# Designing a nanobody against a RelE/StbE family toxin

The target is a type II toxin-antitoxin system mRNA interferase toxin of the RelE/StbE family, from unclassified Candidatus Rokubacteria.

Target sequence: MPYSIDFTRRALRELAALPKHIQQQISSKIDELAANPLPRGVQQLHGEDKLYRIRIGDYRVIYEIDHNVRVVTIATIGHRRDVYRGR

Starting nanobody, numbered sequentially along the chain: QVQLQESGGGLVQPGGSLRLSCAASGSNFELYTIGWYRQAPGKQREQVATILPFGIAQYADSVKGRFTISRDNAKNTVYLQMNSLKPEDTAVYYCNALWYDDDDNRRGSWGQGTQVTVSS

This is the structural model for those sequences.
Amino acid sequence: MPYSIDFTRRALRELAALPKHIQQQISSKIDELAANPLPRGVQQLHGEDKLYRIRIGDYRVIYEIDHNVRVVTIATIGHRRDVYRGR
Amino acid sequence: QVQLQESGGGLVQPGGSLRLSCAASGSNFELYTIGWYRQAPGKQREQVATILPFGIAQYADSVKGRFTISRDNAKNTVYLQMNSLKPEDTAVYYCNALWYDDDDNRRGSWGQGTQVTVSS
Repeated sequence: MPYSIDFTRRALRELAALPKHIQQQISSKIDELAANPLPRGVQQLHGEDKLYRIRIGDYRVIYEIDHNVRVVTIATIGHRRDVYRGR
Repeated sequence: QVQLQESGGGLVQPGGSLRLSCAASGSNFELYTIGWYRQAPGKQREQVATILPFGIAQYADSVKGRFTISRDNAKNTVYLQMNSLKPEDTAVYYCNALWYDDDDNRRGSWGQGTQVTVSS
């Protein structure tokens, strides 16, 4: 039974701001998470429960998995060069 | 406030087809998640198909391969093409929209429903 996909408002705005071919590339990979929310190469992020990151070309998609209700929520989408100032 | 109006329901024989339409009022339709749900008498309302922004579509296992959801952002309309209909598909079909308001609150709206009856 596949997972449902949802977006935060932030993720909607971030994806909508990207060029169309990138939107298609990212949305295609997001669609695949419904059948397999933990694909090969996924990285679980430290901190709060159930945050994961996948890389799609030059972009990273951060999402949350709720296994109880079987929902994957896309939280943020960013270019890999968007580096935090955490030094 | 998003308002939804369904149309296209009716009586059809098993094996037949219907196309449901859900017209939505509101700005930013392309960012709405629009879904079709159905409720048969005495049963809980269940998801049938949902179309998300950016072309992501999701289906209940019972309708995969027979139903297709699509959206036309220029017409603020979502369609459910229902092929190979079975008596088990008989239900009132409801359109649902989910969106974020200006304060980032998740909002939802339901249409009034359209009856689909599949009967010999």

All structures and binding outcomes here are computed predictions, and none has been measured experimentally.

## CDR2 against the target's strand and helices

Does changing the binder's L to F at position 52, F to Y at 54 and Q to R at 58 raise predicted binding? It doesn't; it lowers it sharply. In the starting nanobody, our first working design, L52 rests on target I5 and F7, and Q58 on S4 and I5. Binder F54 lies against target L15, A16 and Q23, with a backbone hydrogen bond to S27. The mutant cannot be placed reliably. All three side chains grow, so crowding is plausible, but no single change can be blamed.

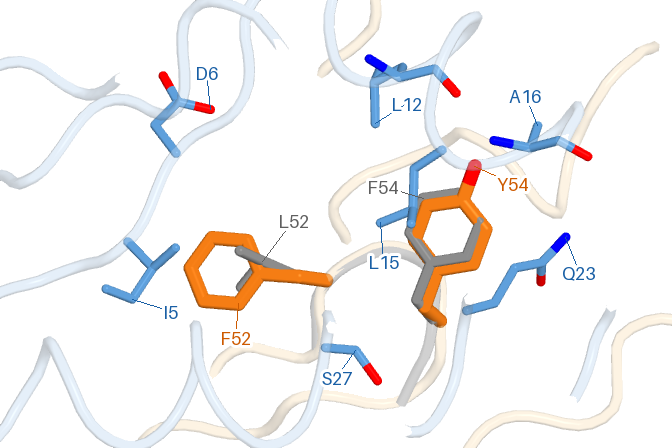
F to Y at 54 and L to F at 52, overlaid on the earlier pose near target I5, L15, A16 and Q23, with old side chains gray, new ones orange and target residues blue. Throughout, dashed lines are the polar contacts of just the one model drawn; some don't hold up in repeat predictions, and the text doesn't count them.

What binding is expected from P to I at position 53 with A to P at 57, relative to the working design? It is likely much impaired. Binder P53 sits against target L12, while A57 only grazes target D31. No dependable pose emerges for the mutant. Proline restricts the backbone, so removing one and adding another may reshape CDR2.

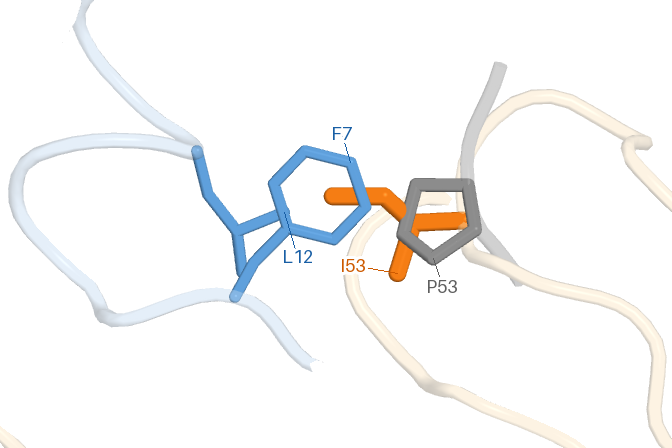
P to I at 53, overlaid on the earlier pose near target F7 and L12.

Is predicted binding enhanced by Q to E at position 58? Yes, it is enhanced. Binder Q58 lay against target S4 and I5. Glutamate keeps the S4 contact and hydrogen bonds to the backbone of I5. A carboxylate is a good acceptor for an exposed backbone NH on a strand, which probably explains the gain. E58 enters the working design.

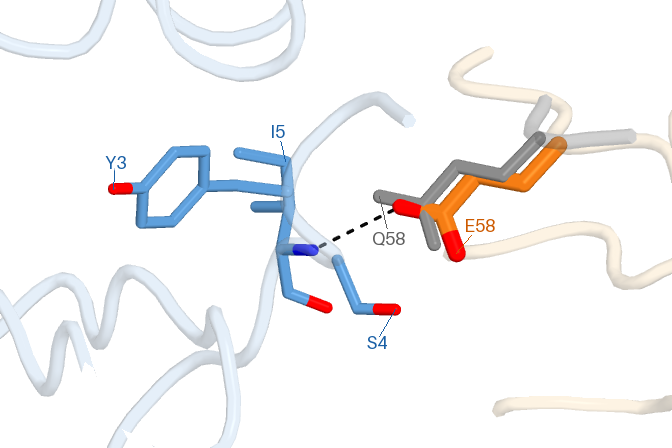
Q to E at 58, beside target Y3, S4 and I5.

Does L to I at position 52 raise predicted binding? It doesn't; it lowers it greatly. Binder L52 nestles against target I5 and F7, whereas the isoleucine mutant has no convincing placement. The two side chains are equally large and both nonpolar, but isoleucine branches next to the backbone. Shape therefore seems to matter here.

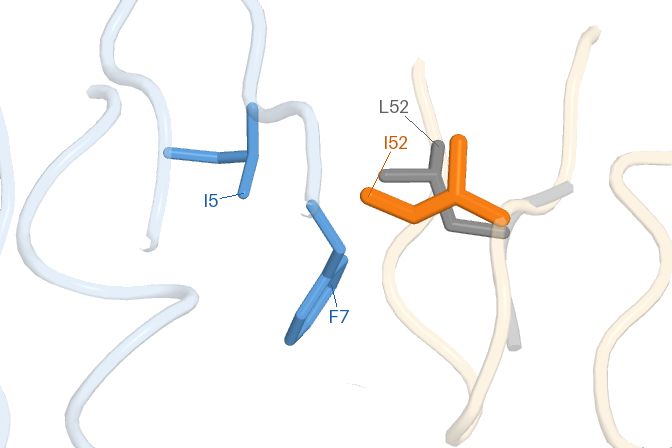
L to I at 52, beside target I5 and F7.

How is binding expected to compare after F to Y at position 54, I to T at 56 and D to Y at 101? It is likely far weaker. Binder F54 covers target L15, A16 and Q23, I56 meets F7, I30 and D31, and the backbone of D101 in CDR3 hydrogen bonds to R9. The mutant's pose is uncertain. Adding hydroxyl groups against a largely nonpolar patch could be costly, though the changes cannot be separated.

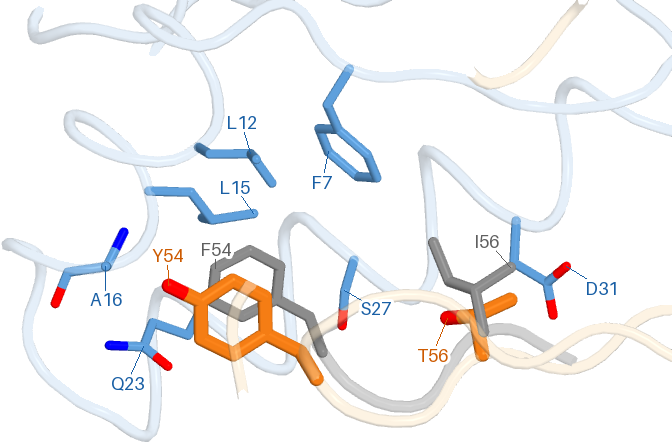
F to Y at 54 and I to T at 56, overlaid on the earlier pose near target F7, L15, A16, Q23 and D31.

## CDR3 and the neighboring loops

Is modelled binding enhanced by G to N at position 55 with R to K at 106? Yes, it improves. Binder position 55 makes no lasting target contact with either residue, and K106 keeps the salt bridge that R106 made with target D6. The contacts explain neither the gain nor which change supplies it. Both changes are carried forward.

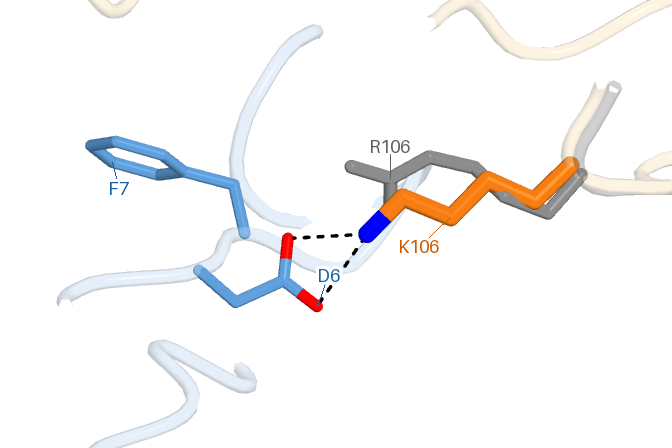
R to K at 106, beside target D6 and F7.

Does K to D at position 106 raise predicted binding? It doesn't; binding is predicted to fall steeply. Binder K106 pairs with target D6, and the aspartate mutant has no reliable pose. Arginine and lysine both offer a long, positive side chain. Aspartate is short and negative, so it presumably replaces attraction with repulsion.

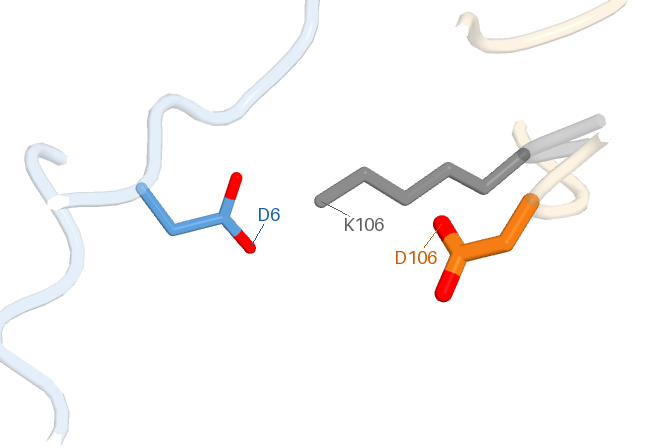
K to D at 106, overlaid on the earlier pose near target D6.

What is the expected outcome of I to Q at position 56, Y to V at 100 and D to Y at 104? Binding is likely far below that of the working design. Binder I56 contacts target F7, S27, I30 and D31. Y100 hydrogen bonds to the backbone of target F7 and lies along T8, R9 and L12, while D104 forms a salt bridge with R9. The mutant cannot be positioned with confidence. It gives up a nonpolar side chain, an aromatic ring and a charge together, so their separate costs are unknown.

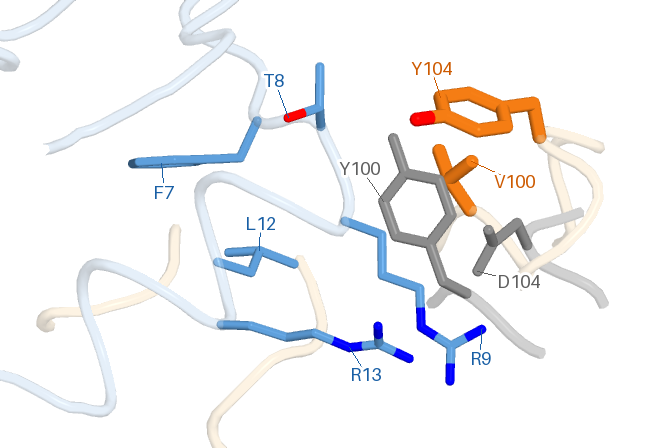
Y to V at 100 and D to Y at 104, overlaid on the earlier pose near target F7, T8, R9, L12 and R13.

Is predicted binding enhanced by N to D at position 28? No, it is essentially unaltered. Neither residue at this CDR1 position stays in touch with the target, so the added charge apparently has little to act on. The working design keeps N28.

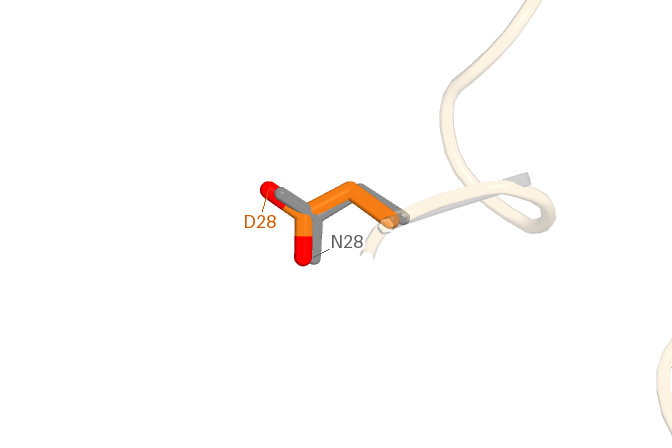
N to D at 28, with no target residue near enough to show.

## The contacts around target F7 and R9

Does L to S at position 52 with F to N at 54 raise predicted binding? It doesn't; it lowers it drastically. Binder L52 rests on target I5 and F7, and in the current working design F54 reaches F7 as well as L15, A16 and Q23. No trustworthy pose is found for the mutant. Smaller polar side chains probably leave this hydrophobic surface poorly covered, though either change might be responsible.

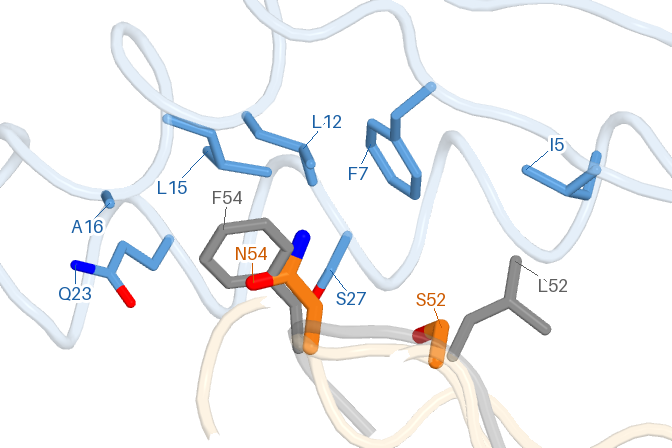
L to S at 52 and F to N at 54, overlaid on the earlier pose near target I5, F7, L15, A16 and Q23.

What binding is expected from A to T at position 57, W to Y at 99 and D to G at 104? It is likely improved over the working design. Binder position 57 still only brushes target D31, and position 99 has no persistent target contact before or after. G104 gives up the salt bridge to target R9 and hardly meets it. The backbone of binder D101 also loses its hydrogen bond to R9, while Y100 gains one to the R9 backbone.

Glycine's flexibility may let CDR3 settle differently, but none of these changes is tested alone. The salt bridge is evidently dispensable in this combination, and all three changes join the working design.

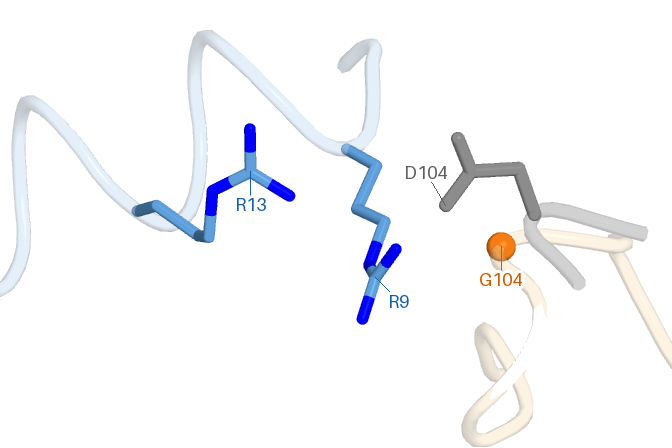
D to G at 104, beside target R9 and R13.

Is predicted binding enhanced by I to F at position 56 with E to Q at 58? No, it is greatly diminished. Binder F56 touches the same target residues as I56 did: F7, S27, I30 and D31. However, Q58 keeps only the S4 contact, losing the hydrogen bond to the I5 backbone, and binder F54 loses contact with target F7. Reversing the earlier gain at 58 probably contributes, and the bulkier ring at 56 may also displace its neighbor.

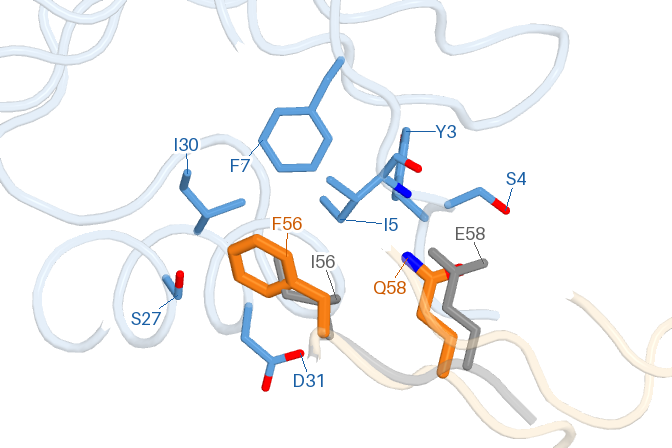
I to F at 56 and E to Q at 58, beside target S4, I5, F7, S27, I30 and D31.

## The CDR2 patch and the edges of the interface

Does F to Y at position 54, on its own, raise predicted binding? It doesn't; it lowers it severely. Binder F54 fits against target F7, L15, A16 and Q23, but the tyrosine mutant has no dependable pose. The only addition is a hydroxyl, which may lack room or a hydrogen bonding partner. This change could by itself account for the losses in the earlier mutants that carried it.

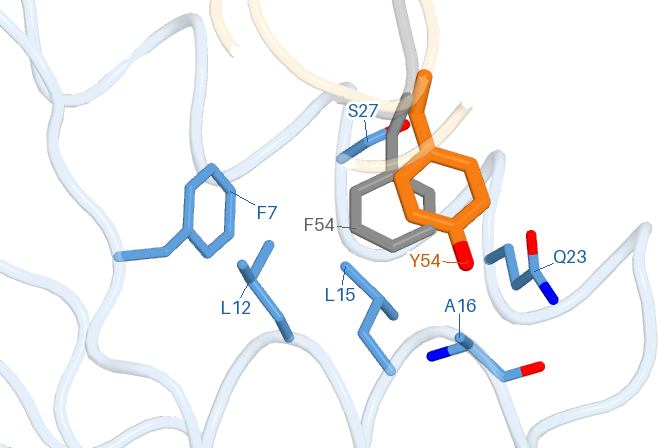
F to Y at 54, overlaid on the earlier pose near target F7, L15, A16 and Q23.

How is L to E at position 52 expected to compare with the working design? Binding is likely much impaired. Leucine's fit against target I5 and F7 gives way to an uncertain pose. Burying a charge against these nonpolar residues should be costly. Since isoleucine also fares poorly, the site seems to need leucine's shape as well as its hydrophobicity.

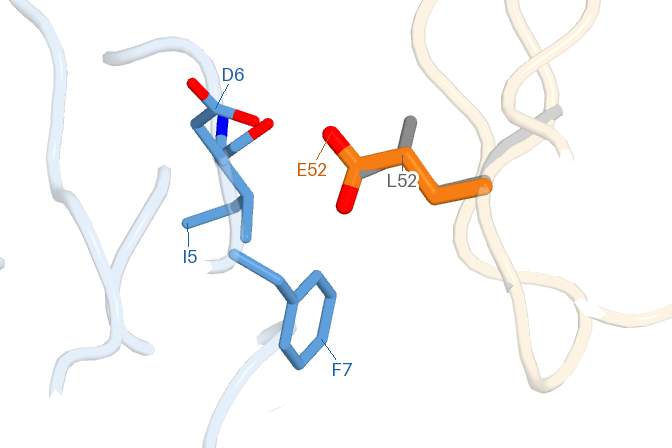
L to E at 52, overlaid on the earlier pose near target I5, D6 and F7.

Is modelled binding enhanced by F to Y at position 54 with G to S at 104? No, it is heavily diminished. Binder F54 lies on target F7, L15, A16 and Q23, while G104 just skims R9. The mutant has no credible placement. Tyrosine at 54 alone already causes a large predicted loss, so little can be learned about serine at 104.

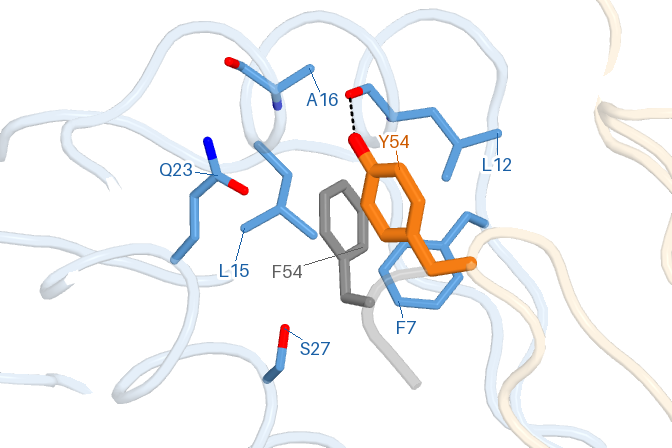
F to Y at 54, beside target F7, L12, L15, A16, Q23 and S27.

Does T to W at position 57 with D to N at 101 raise predicted binding? It doesn't; it lowers it. Binder positions 57 and 101 remain in marginal contact with target D31 and R9, respectively. Elsewhere, binder F54 gains a backbone hydrogen bond to target S27, but L52 loses contact with F7. A shift in CDR2 may cost more than the new bond repays, though neither change is isolated. The working design stands.

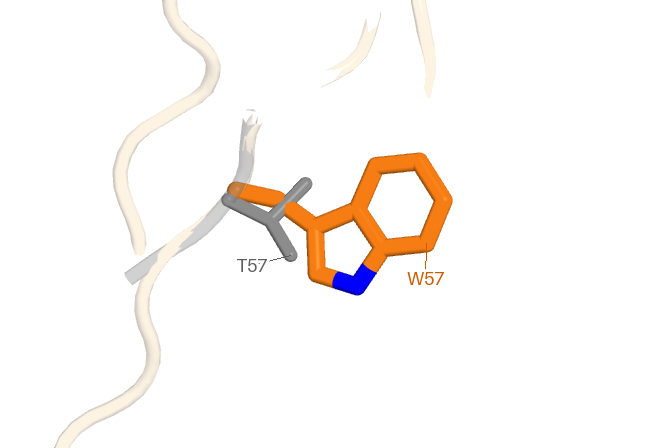
T to W at 57, with no target residue near enough to show.

## What this target wants from a binder

The best design overall carries G to N at 55, A to T at 57, Q to E at 58, W to Y at 99, D to G at 104 and R to K at 106. It is predicted to bind far better than the starting nanobody, with a confidently modelled interface.

Final sequence: QVQLQESGGGLVQPGGSLRLSCAASGSNFELYTIGWYRQAPGKQREQVATILPFNITEYADSVKGRFTISRDNAKNTVYLQMNSLKPEDTAVYYCNALYYDDDGNKRGSWGQGTQVTVSS

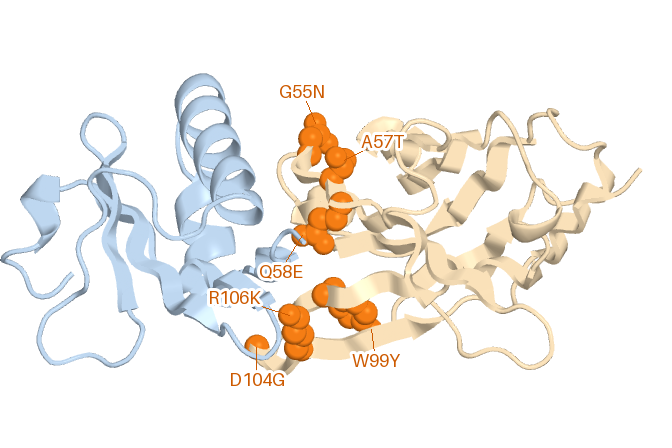
The final complex, with the target pale blue, the binder pale orange and side chains that differ from the start as orange spheres.

The predictions favor a closely fitted, nonpolar CDR2. Binder L52 covers target I5 and F7, P53 meets L12, F54 lies on F7, L15, A16 and Q23, and I56 spans F7, S27, I30 and D31. The evidence is clearest for leucine at 52 and phenylalanine at 54, since positions 53 and 56 change only alongside others.

Around that patch, the predictions favor glutamate at binder position 58 to hydrogen bond with the target's I5 backbone, and a positive side chain at 106 to pair with target D6. They also support keeping binder Y100, which lies along target T8, R9 and L12 and hydrogen bonds to the backbones of F7 and R9, although it is never changed alone. A salt bridge to target R9 appears optional.

The changes they most clearly disfavor in the binder are isoleucine or glutamate at 52, tyrosine at 54 and aspartate at 106. In the CDR2 patch, even an apparently conservative change can bring a large loss of predicted binding.